Researcher: The target is a DUF190 domain-containing protein from Gammaproteobacteria: MKRETVSVVRIYLRESEHLLHRIEKLLREEGKVAGLTVLRAVEGFTGQGEKHSAFLLDLSLDLPLVIEFFDSPERVEQLLALLTAHFDLPHIITWSADRVSA

The starting nanobody, numbered sequentially along the chain, is: QVQLQESGGGLVQPGGSLRLSCAASGFAVINAVMRWYRQAPGEEREFVAFILGPEGITNYADSVKGRFTISRDNGKNTLYLQMNSLKPEDTAVYFCVATLKNEDDSWGQGTQVTVSS

This is the structural model for those sequences.
Amino acid sequence: MKRETVSVVRIYLRESEHLLHRIEKLLREEGKVAGLTVLRAVEGFTGQGEKHSAFLLDLSLDLPLVIEFFDSPERVEQLLALLTAHFDLPHIITWSADRVSA
Amino acid sequence: QVQLQESGGGLVQPGGSLRLSCAASGFAVINAVMRWYRQAPGEEREFVAFILGPEGITNYADSVKGRFTISRDNGKNTLYLQMNSLKPEDTAVYFCVATLKNEDDSWGQGTQVTVSS
Repeated sequence: MKRETVSVVRIYLRESEHLLHRIEKLLREEGKVAGLTVLRAVEGFTGQGEKHSAFLLDLSLDLPLVIEFFDSPERVEQLLALLTAHFDLPHIITWSADRVSA
Repeated sequence: QVQLQESGGGLVQPGGSLRLSCAASGFAVINAVMRWYRQAPGEEREFVAFILGPEGITNYADSVKGRFTISRDNGKNTLYLQMNSLKPEDTAVYFCVATLKNEDDSWGQGTQVTVSS
């Protein structure tokens, strides 16, 4: 069993921003990211102390998306620099984790 | 607007070197992701290298790593590609590409590099 330290990245964005394809292309082709997962949320809101019910939101398909990937900490720093140079992405979080492989 | 003018292409023998230049106007190169792409006849455009940010963060396609060096001169507003140990497989039209935040890519007209065997 092998453990390697990685950084995990999540990017929160709305589908109406139409950024998904551009981000995926950039990460795959120029960033050479090993893998990427897109999660589609059923509900979400922004802002502290304020609530937005999905029931009260616009009925369009403008729901939150999460793009998640991980790589070595050094690679993640480079990938974040590349992403933020191209896009306004105000909702990026990272955390440290161990990748376990057999 | 944004204008990109490549130069420095030409015919070179295998093992030789060339230095491509891309003069930029309408924006400062330090504020953009600056790239080189290339396209061989009948092939799709292929990423070669980028440089970005004040620190000059770079990355290269595996096929050119160790042989090509991307750089820029912010004072002359110019992007460079130093190509060493050239191979016939490097024969392509080389494009300078600039991307400003939240904008579409801007492409130069390209410069031909031919490595004859």

Modeller: All structures and binding outcomes here are computed, and none is measured.

Researcher: The binder's Leu52, in CDR2, rests against the target's Ala81 and Leu82, while Leu100, in CDR3, has no lasting contact. Will L52V with L100E let it engage the target more strongly?

Modeller: Yes, the prediction is stronger binding, so this mutant becomes the parent sequence. Val52 keeps only Ala81, and Glu100 makes no stable contact. The binder's Val33 gains the target's Leu82 and its Ile57 gains Gln78 and Ala81, while its Phe50 loses Glu30. The interface may be resettling, but neither mutation can take sole credit.

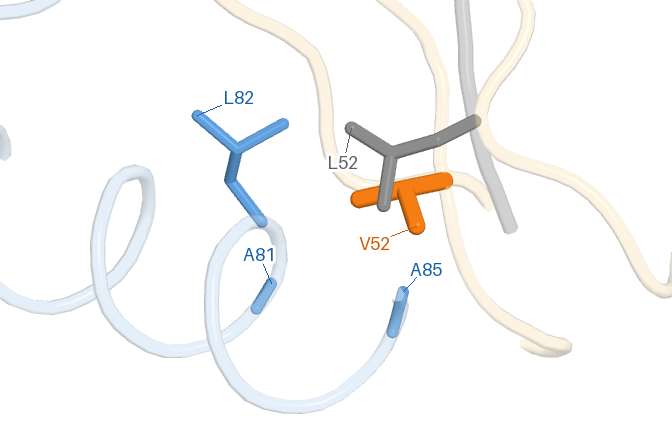
L52V is shown near the target's Ala81, Leu82 and Ala85, with the old side chain gray, the new one orange and target residues blue. In every panel, a dashed line is a polar contact in that particular model; a bond that most other predictions lack is treated as absent in the text.

Researcher: Val52 touches the target's Ala81, and CDR3's Glu103 grazes its Arg22. What does V52L with E103G do to affinity?

Modeller: It greatly reduces predicted affinity, leaving no reliable binding arrangement. The starting binder accommodates Leu52, so I suspect Gly103, which could make the loop too flexible.

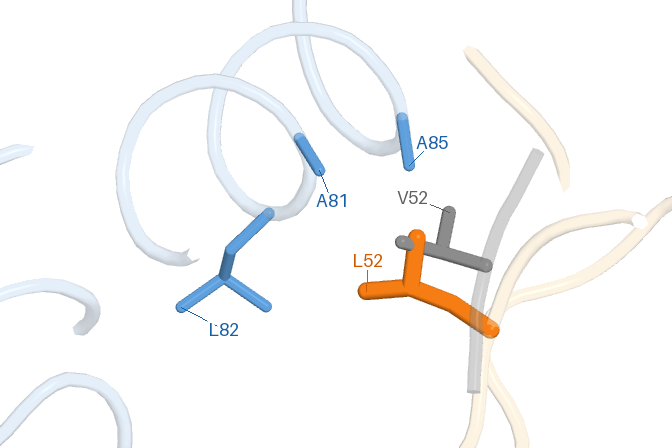
V52L is shown near the target's Ala81, Leu82 and Ala85.

Researcher: Arg35, in CDR1, lies against the target's Glu30, forms a salt bridge with it and hydrogen-bonds to His86. Tell me what R35K does to affinity.

Modeller: It raises predicted affinity, and Lys35 joins the parent sequence. Lysine keeps all those interactions, and the binder's framework Tyr37 now nestles against Glu30 too. The smaller charged tip probably leaves more room around that glutamate.

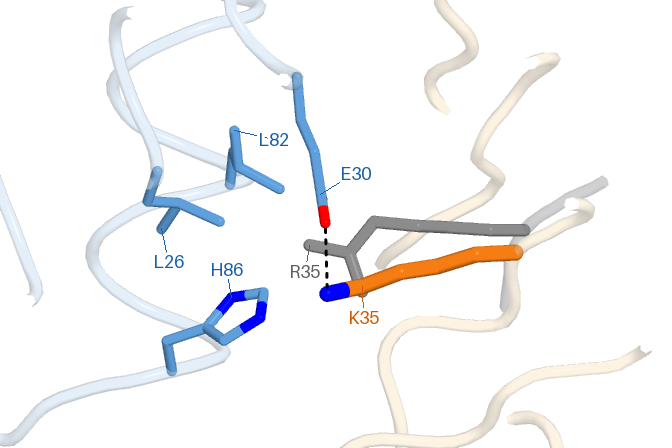
R35K is shown with the target's Leu26, Glu30, Leu82 and His86.

Researcher: CDR1's Val33 contacts the target's Ala85 and His86, and CDR2's Ile57 contacts its Gln78 and Ala81. How would you describe the impact of V33I with I57L?

Modeller: Strongly negative, most likely: the complex cannot be modelled with confidence. Both mutations preserve hydrophobicity, so shape may matter against this helix, though either could be responsible.

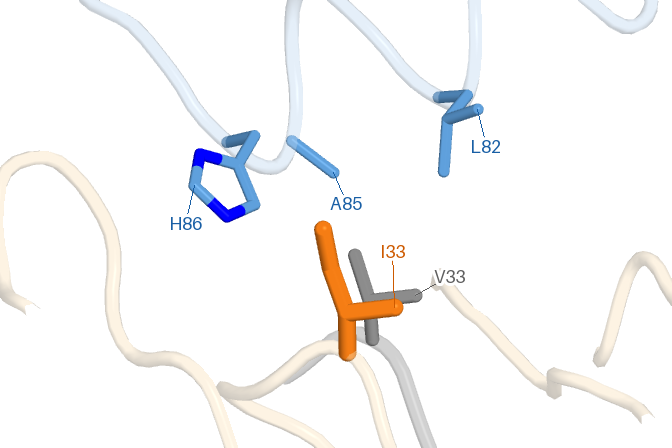
V33I is shown with the target's Leu82, Ala85 and His86.

Researcher: CDR3's Lys101 hydrogen-bonds to the backbone of the target's Thr84, lies along Ala85, Phe87 and Asp88, and forms a salt bridge with Asp88. Will K101M, together with V33I beside the target's Ala85 and His86, strengthen binding?

Modeller: No, predicted binding is far weaker, with no dependable placement. Methionine lacks the amino group for those polar interactions. However, V33I is shared with the previous mutant and might explain both results.

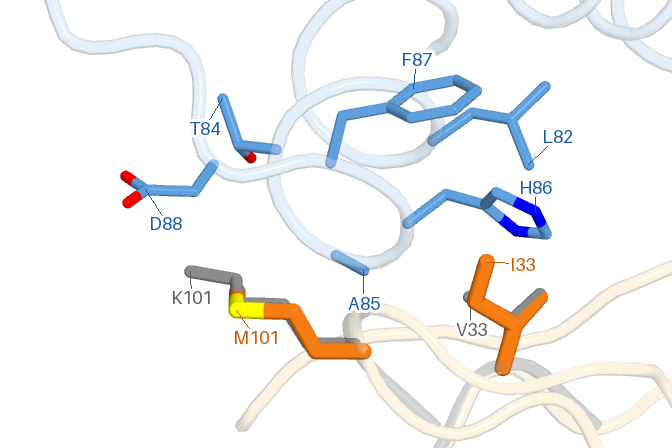
K101M and V33I are shown with the target's Leu82 and Thr84 through Asp88.

Researcher: CDR2's Pro54 has no persistent contact, and CDR3's Thr99 leans on the target's His86. What do P54E and T99D do to affinity?

Modeller: They sharply reduce it in the prediction, and the binder's position becomes uncertain. Partly burying a charge at 99 could be costly, as could losing proline's restraint on CDR2.

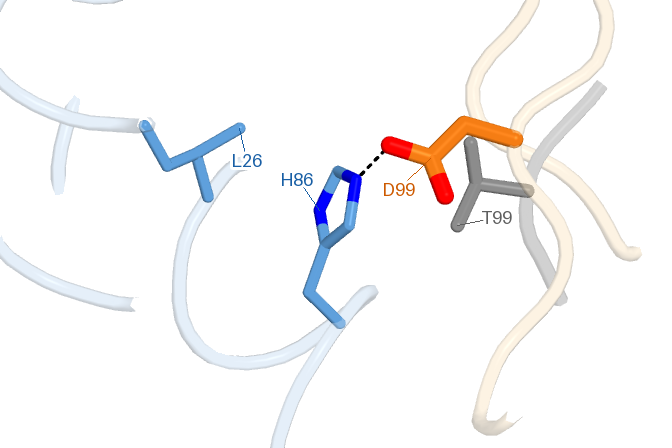
T99D is shown with the target's Leu26 and His86.

Researcher: Val52 still sits against the target's Ala81. Tell me what V52S alone does.

Modeller: It lowers predicted affinity greatly, and no convincing complex emerges. Serine is small and polar, so it probably cannot cover this hydrophobic patch as valine or leucine can.

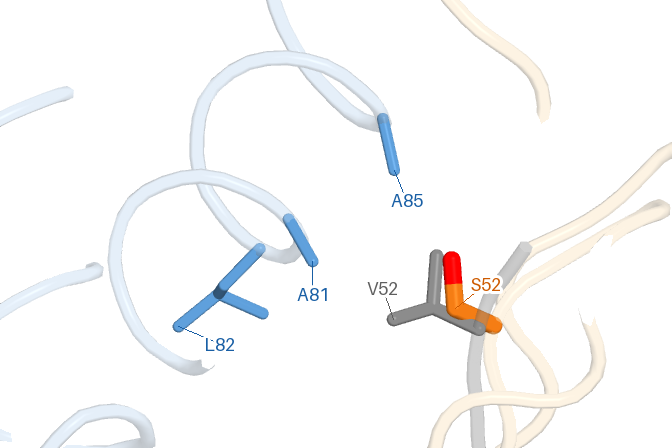
V52S is shown near the target's Ala81, Leu82 and Ala85.

Researcher: Lys35 engages the target's Glu30 and His86, while CDR2's Gly56 has no stable contact. How would you describe the impact of K35R with G56S?

Modeller: Negative, according to the prediction. Arg35 makes the same interactions and Ser56 adds none, so contacts do not explain the drop. It agrees with the earlier preference for lysine, although Ser56 may contribute.

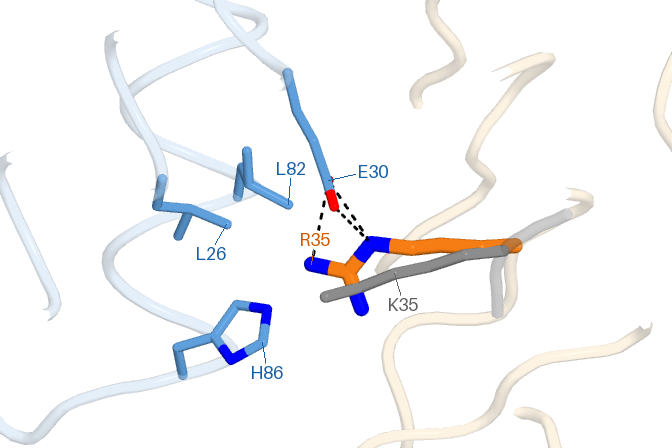
K35R is shown with the target's Leu26, Glu30, Leu82 and His86.

Researcher: Thr99 contacts the target's His86, and Glu103 brushes its Arg22. Will T99I with E103Y let the binder engage more strongly?

Modeller: No, much less strongly in the model. Both contacts persist, and the binder's Asn59 even gains the target's Gln78, so the contacts offer no explanation. Extra bulk at 99 or the lost charge at 103 might matter.

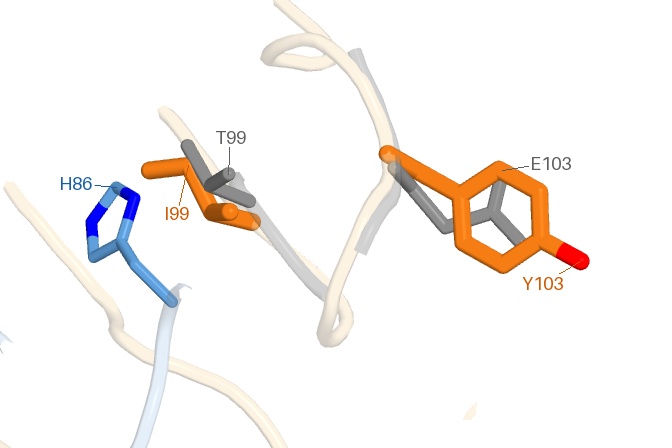
T99I and E103Y are shown with the target's His86.

Researcher: With Val52 on the target's Ala81 and Thr99 on its His86, what do V52L and T99S do to affinity?

Modeller: They raise predicted affinity, and both enter the parent sequence. Leu52 reaches Leu82 as well as Ala81, and Ser99 keeps His86. The binder's Lys101 gains a backbone-to-backbone hydrogen bond with the target's Ala85 but loses its Asp88 salt bridge. The binder's Asn102 also loses a hydrogen bond to Asp88, and its Val33 loses Ala85. Better hydrophobic coverage and backbone pairing may outweigh those losses.

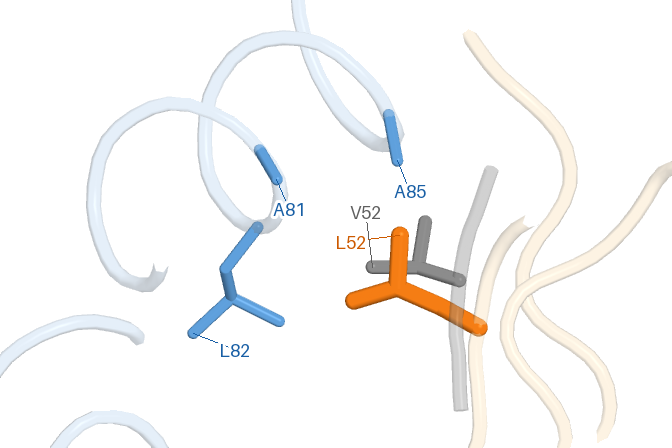
V52L is shown near the target's Ala81, Leu82 and Ala85.

Researcher: Gly56 makes no lasting target contact. Tell me what G56N does to affinity.

Modeller: It leaves predicted affinity about unchanged, so the parent sequence stays. Asn56 finds no steady partner either, which probably explains the tolerance.

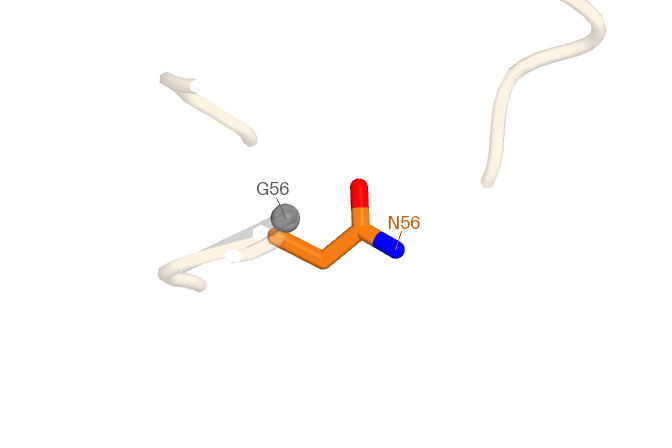
G56N is shown with no target residue close enough to draw.

Researcher: Ile57 now rests on the target's Gln78. How would you describe the impact of I57P?

Modeller: Negative, most likely. Pro57 only skims Gln78, and predicted binding falls even though the binder's Phe47 gains the target's Glu29 and Lys101 regains its salt bridge. Proline probably offers less reach and may distort the backbone.

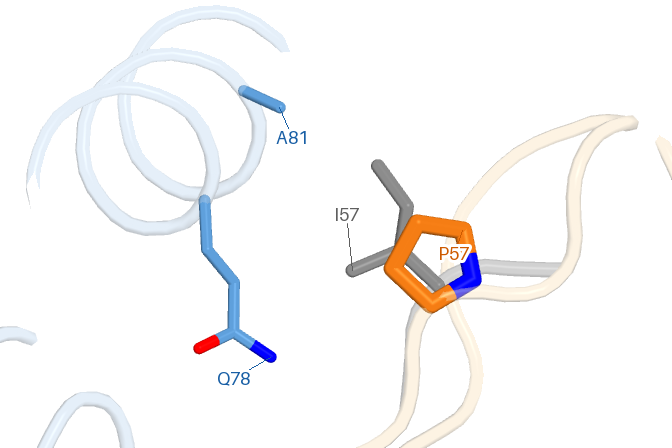
I57P is shown with the target's Gln78 and Ala81.

Researcher: Neither CDR1's Ala28 nor Gly56 stays in touch with the target. Will A28P with G56N strengthen binding?

Modeller: No, it is predicted to bind about as strongly, and neither is kept. Both new residues remain clear of the interface, where they presumably matter little.

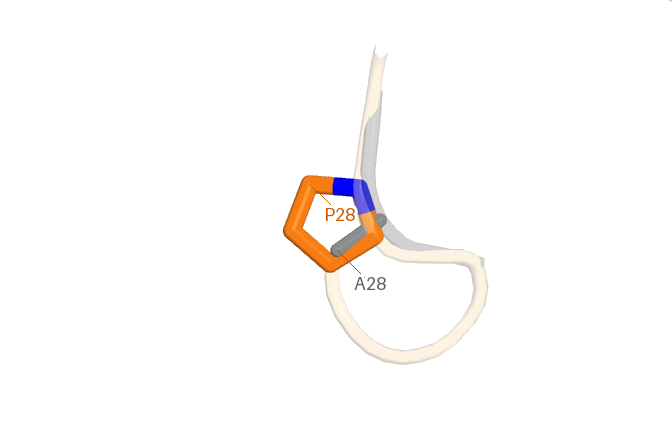
A28P is shown with no target residue near enough to draw.

Researcher: What does A28P alone, at that same noncontacting position, do to affinity?

Modeller: It leaves predicted affinity much the same and is not adopted. Pro28 makes no stable contact. The binder's Lys101 salt bridge and Asn102 hydrogen bond to the target's Asp88 return, suggesting that these bonds add little.

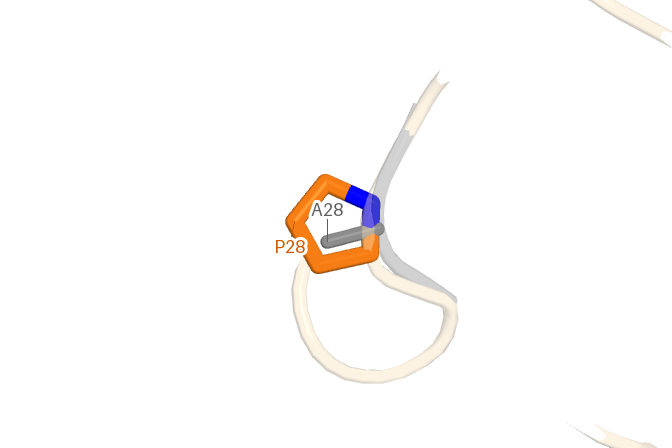
A28P is shown without any nearby target residue.

Researcher: Ser99 contacts the target's His86, and Glu100 just grazes its Ala85. Tell me what S99T with E100K does.

Modeller: Predicted affinity is essentially unchanged, so the parent sequence stands. Both contacts remain, and the binder's Phe47 gains the target's Glu29. Unless the mutations offset each other, 99 accepts either small hydroxyl side chain and the charge at 100 matters little.

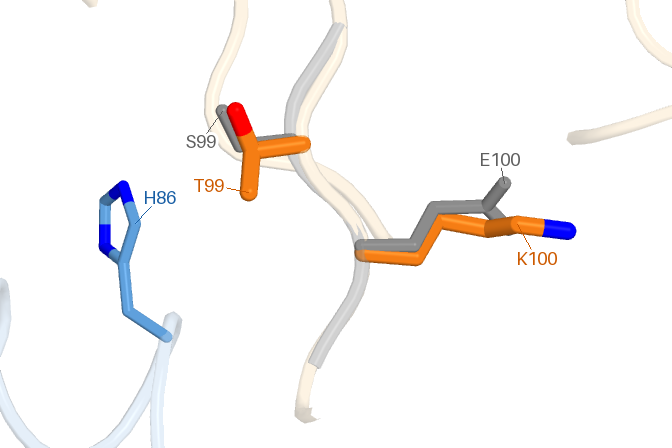
S99T and E100K are shown with the target's His86.

Researcher: CDR2's Phe50 lies against the target's Glu30 and Leu82, and Leu52 against its Ala81 and Leu82. How would you describe the impact of F50L with L52S?

Modeller: Strongly negative in the prediction. Leu50 keeps both partners, but Ser52 loses its own and only brushes the target's Ala85. That fits the earlier result with serine at 52, so the need for an aromatic ring at 50 remains unresolved.

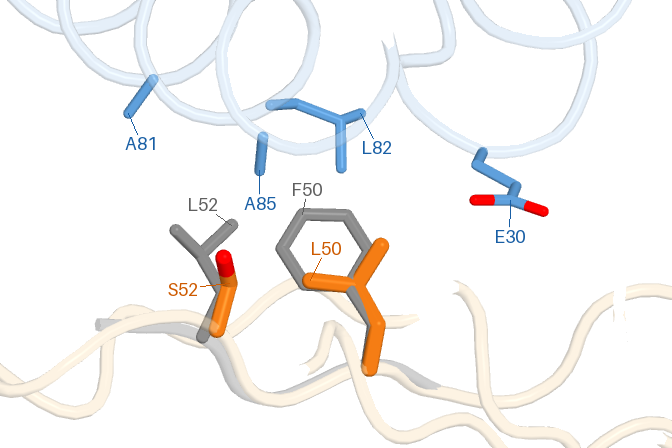
F50L and L52S are shown with the target's Glu30, Ala81, Leu82 and Ala85.

Researcher: Lys35 holds the target's Glu30 and His86. Lys101 hydrogen-bonds to the backbone of its Thr84 and Ala85 and lies along Ala85, Phe87 and Asp88. Will K35R with K101F strengthen binding?

Modeller: No, predicted binding is far weaker, with no trustworthy arrangement. Arg35 is compatible with a bound complex in earlier mutants, so I suspect the bulky, uncharged Phe101, though its effect is not isolated.

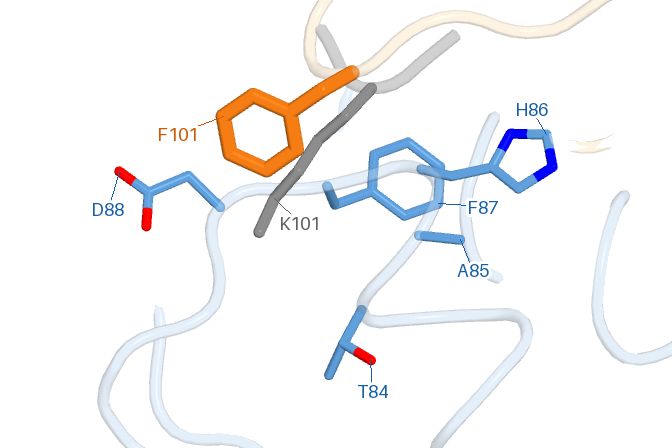
K101F is shown with the target's Thr84 through Asp88.

Researcher: Which design is best overall?

Modeller: The current parent sequence, which differs from the start by R35K, T99S and L100E. It is predicted to bind far better, with moderate confidence in the interface: QVQLQESGGGLVQPGGSLRLSCAASGFAVINAVMKWYRQAPGEEREFVAFILGPEGITNYADSVKGRFTISRDNGKNTLYLQMNSLKPEDTAVYFCVASEKNEDDSWGQGTQVTVSS

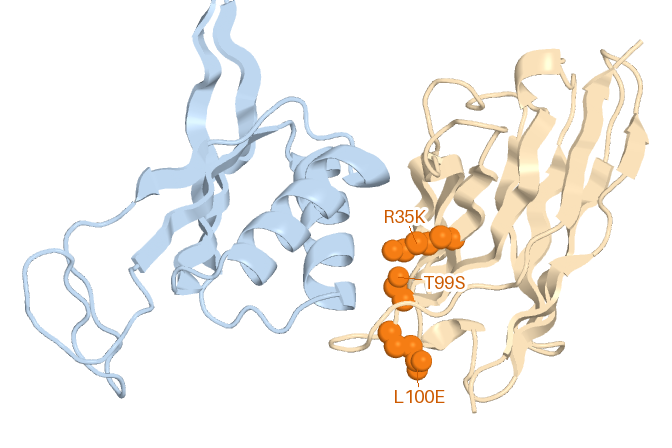
The whole final complex is shown with the target pale blue, the binder pale orange and side chains that differ from the start as orange spheres.

Researcher: What does this target want from a binder?

Modeller: The predictions favor lysine at binder position 35, bridging the target's Glu30 and His86, with the binder's Tyr37, Phe47, Phe50 and Asn59 also surrounding Glu30. They favor leucine or valine at 52 over the target's Ala81 and Leu82 patch, and isoleucine at 57 against its Gln78. Beside the target's His86, they favor valine at 33 and serine or threonine at 99. The binder's Lys101 and Asn102 hydrogen-bond along the target's backbone from Thr84 to Asp88, while positions 28, 56 and probably 100 are more tolerant.

The clearest things to avoid are serine at 52, proline at 57 and arginine at 35. Isoleucine at 33, aspartate or isoleucine at 99, and replacing Lys101 or Glu103 also accompany large predicted losses, but only in paired mutations, so those warnings are less certain.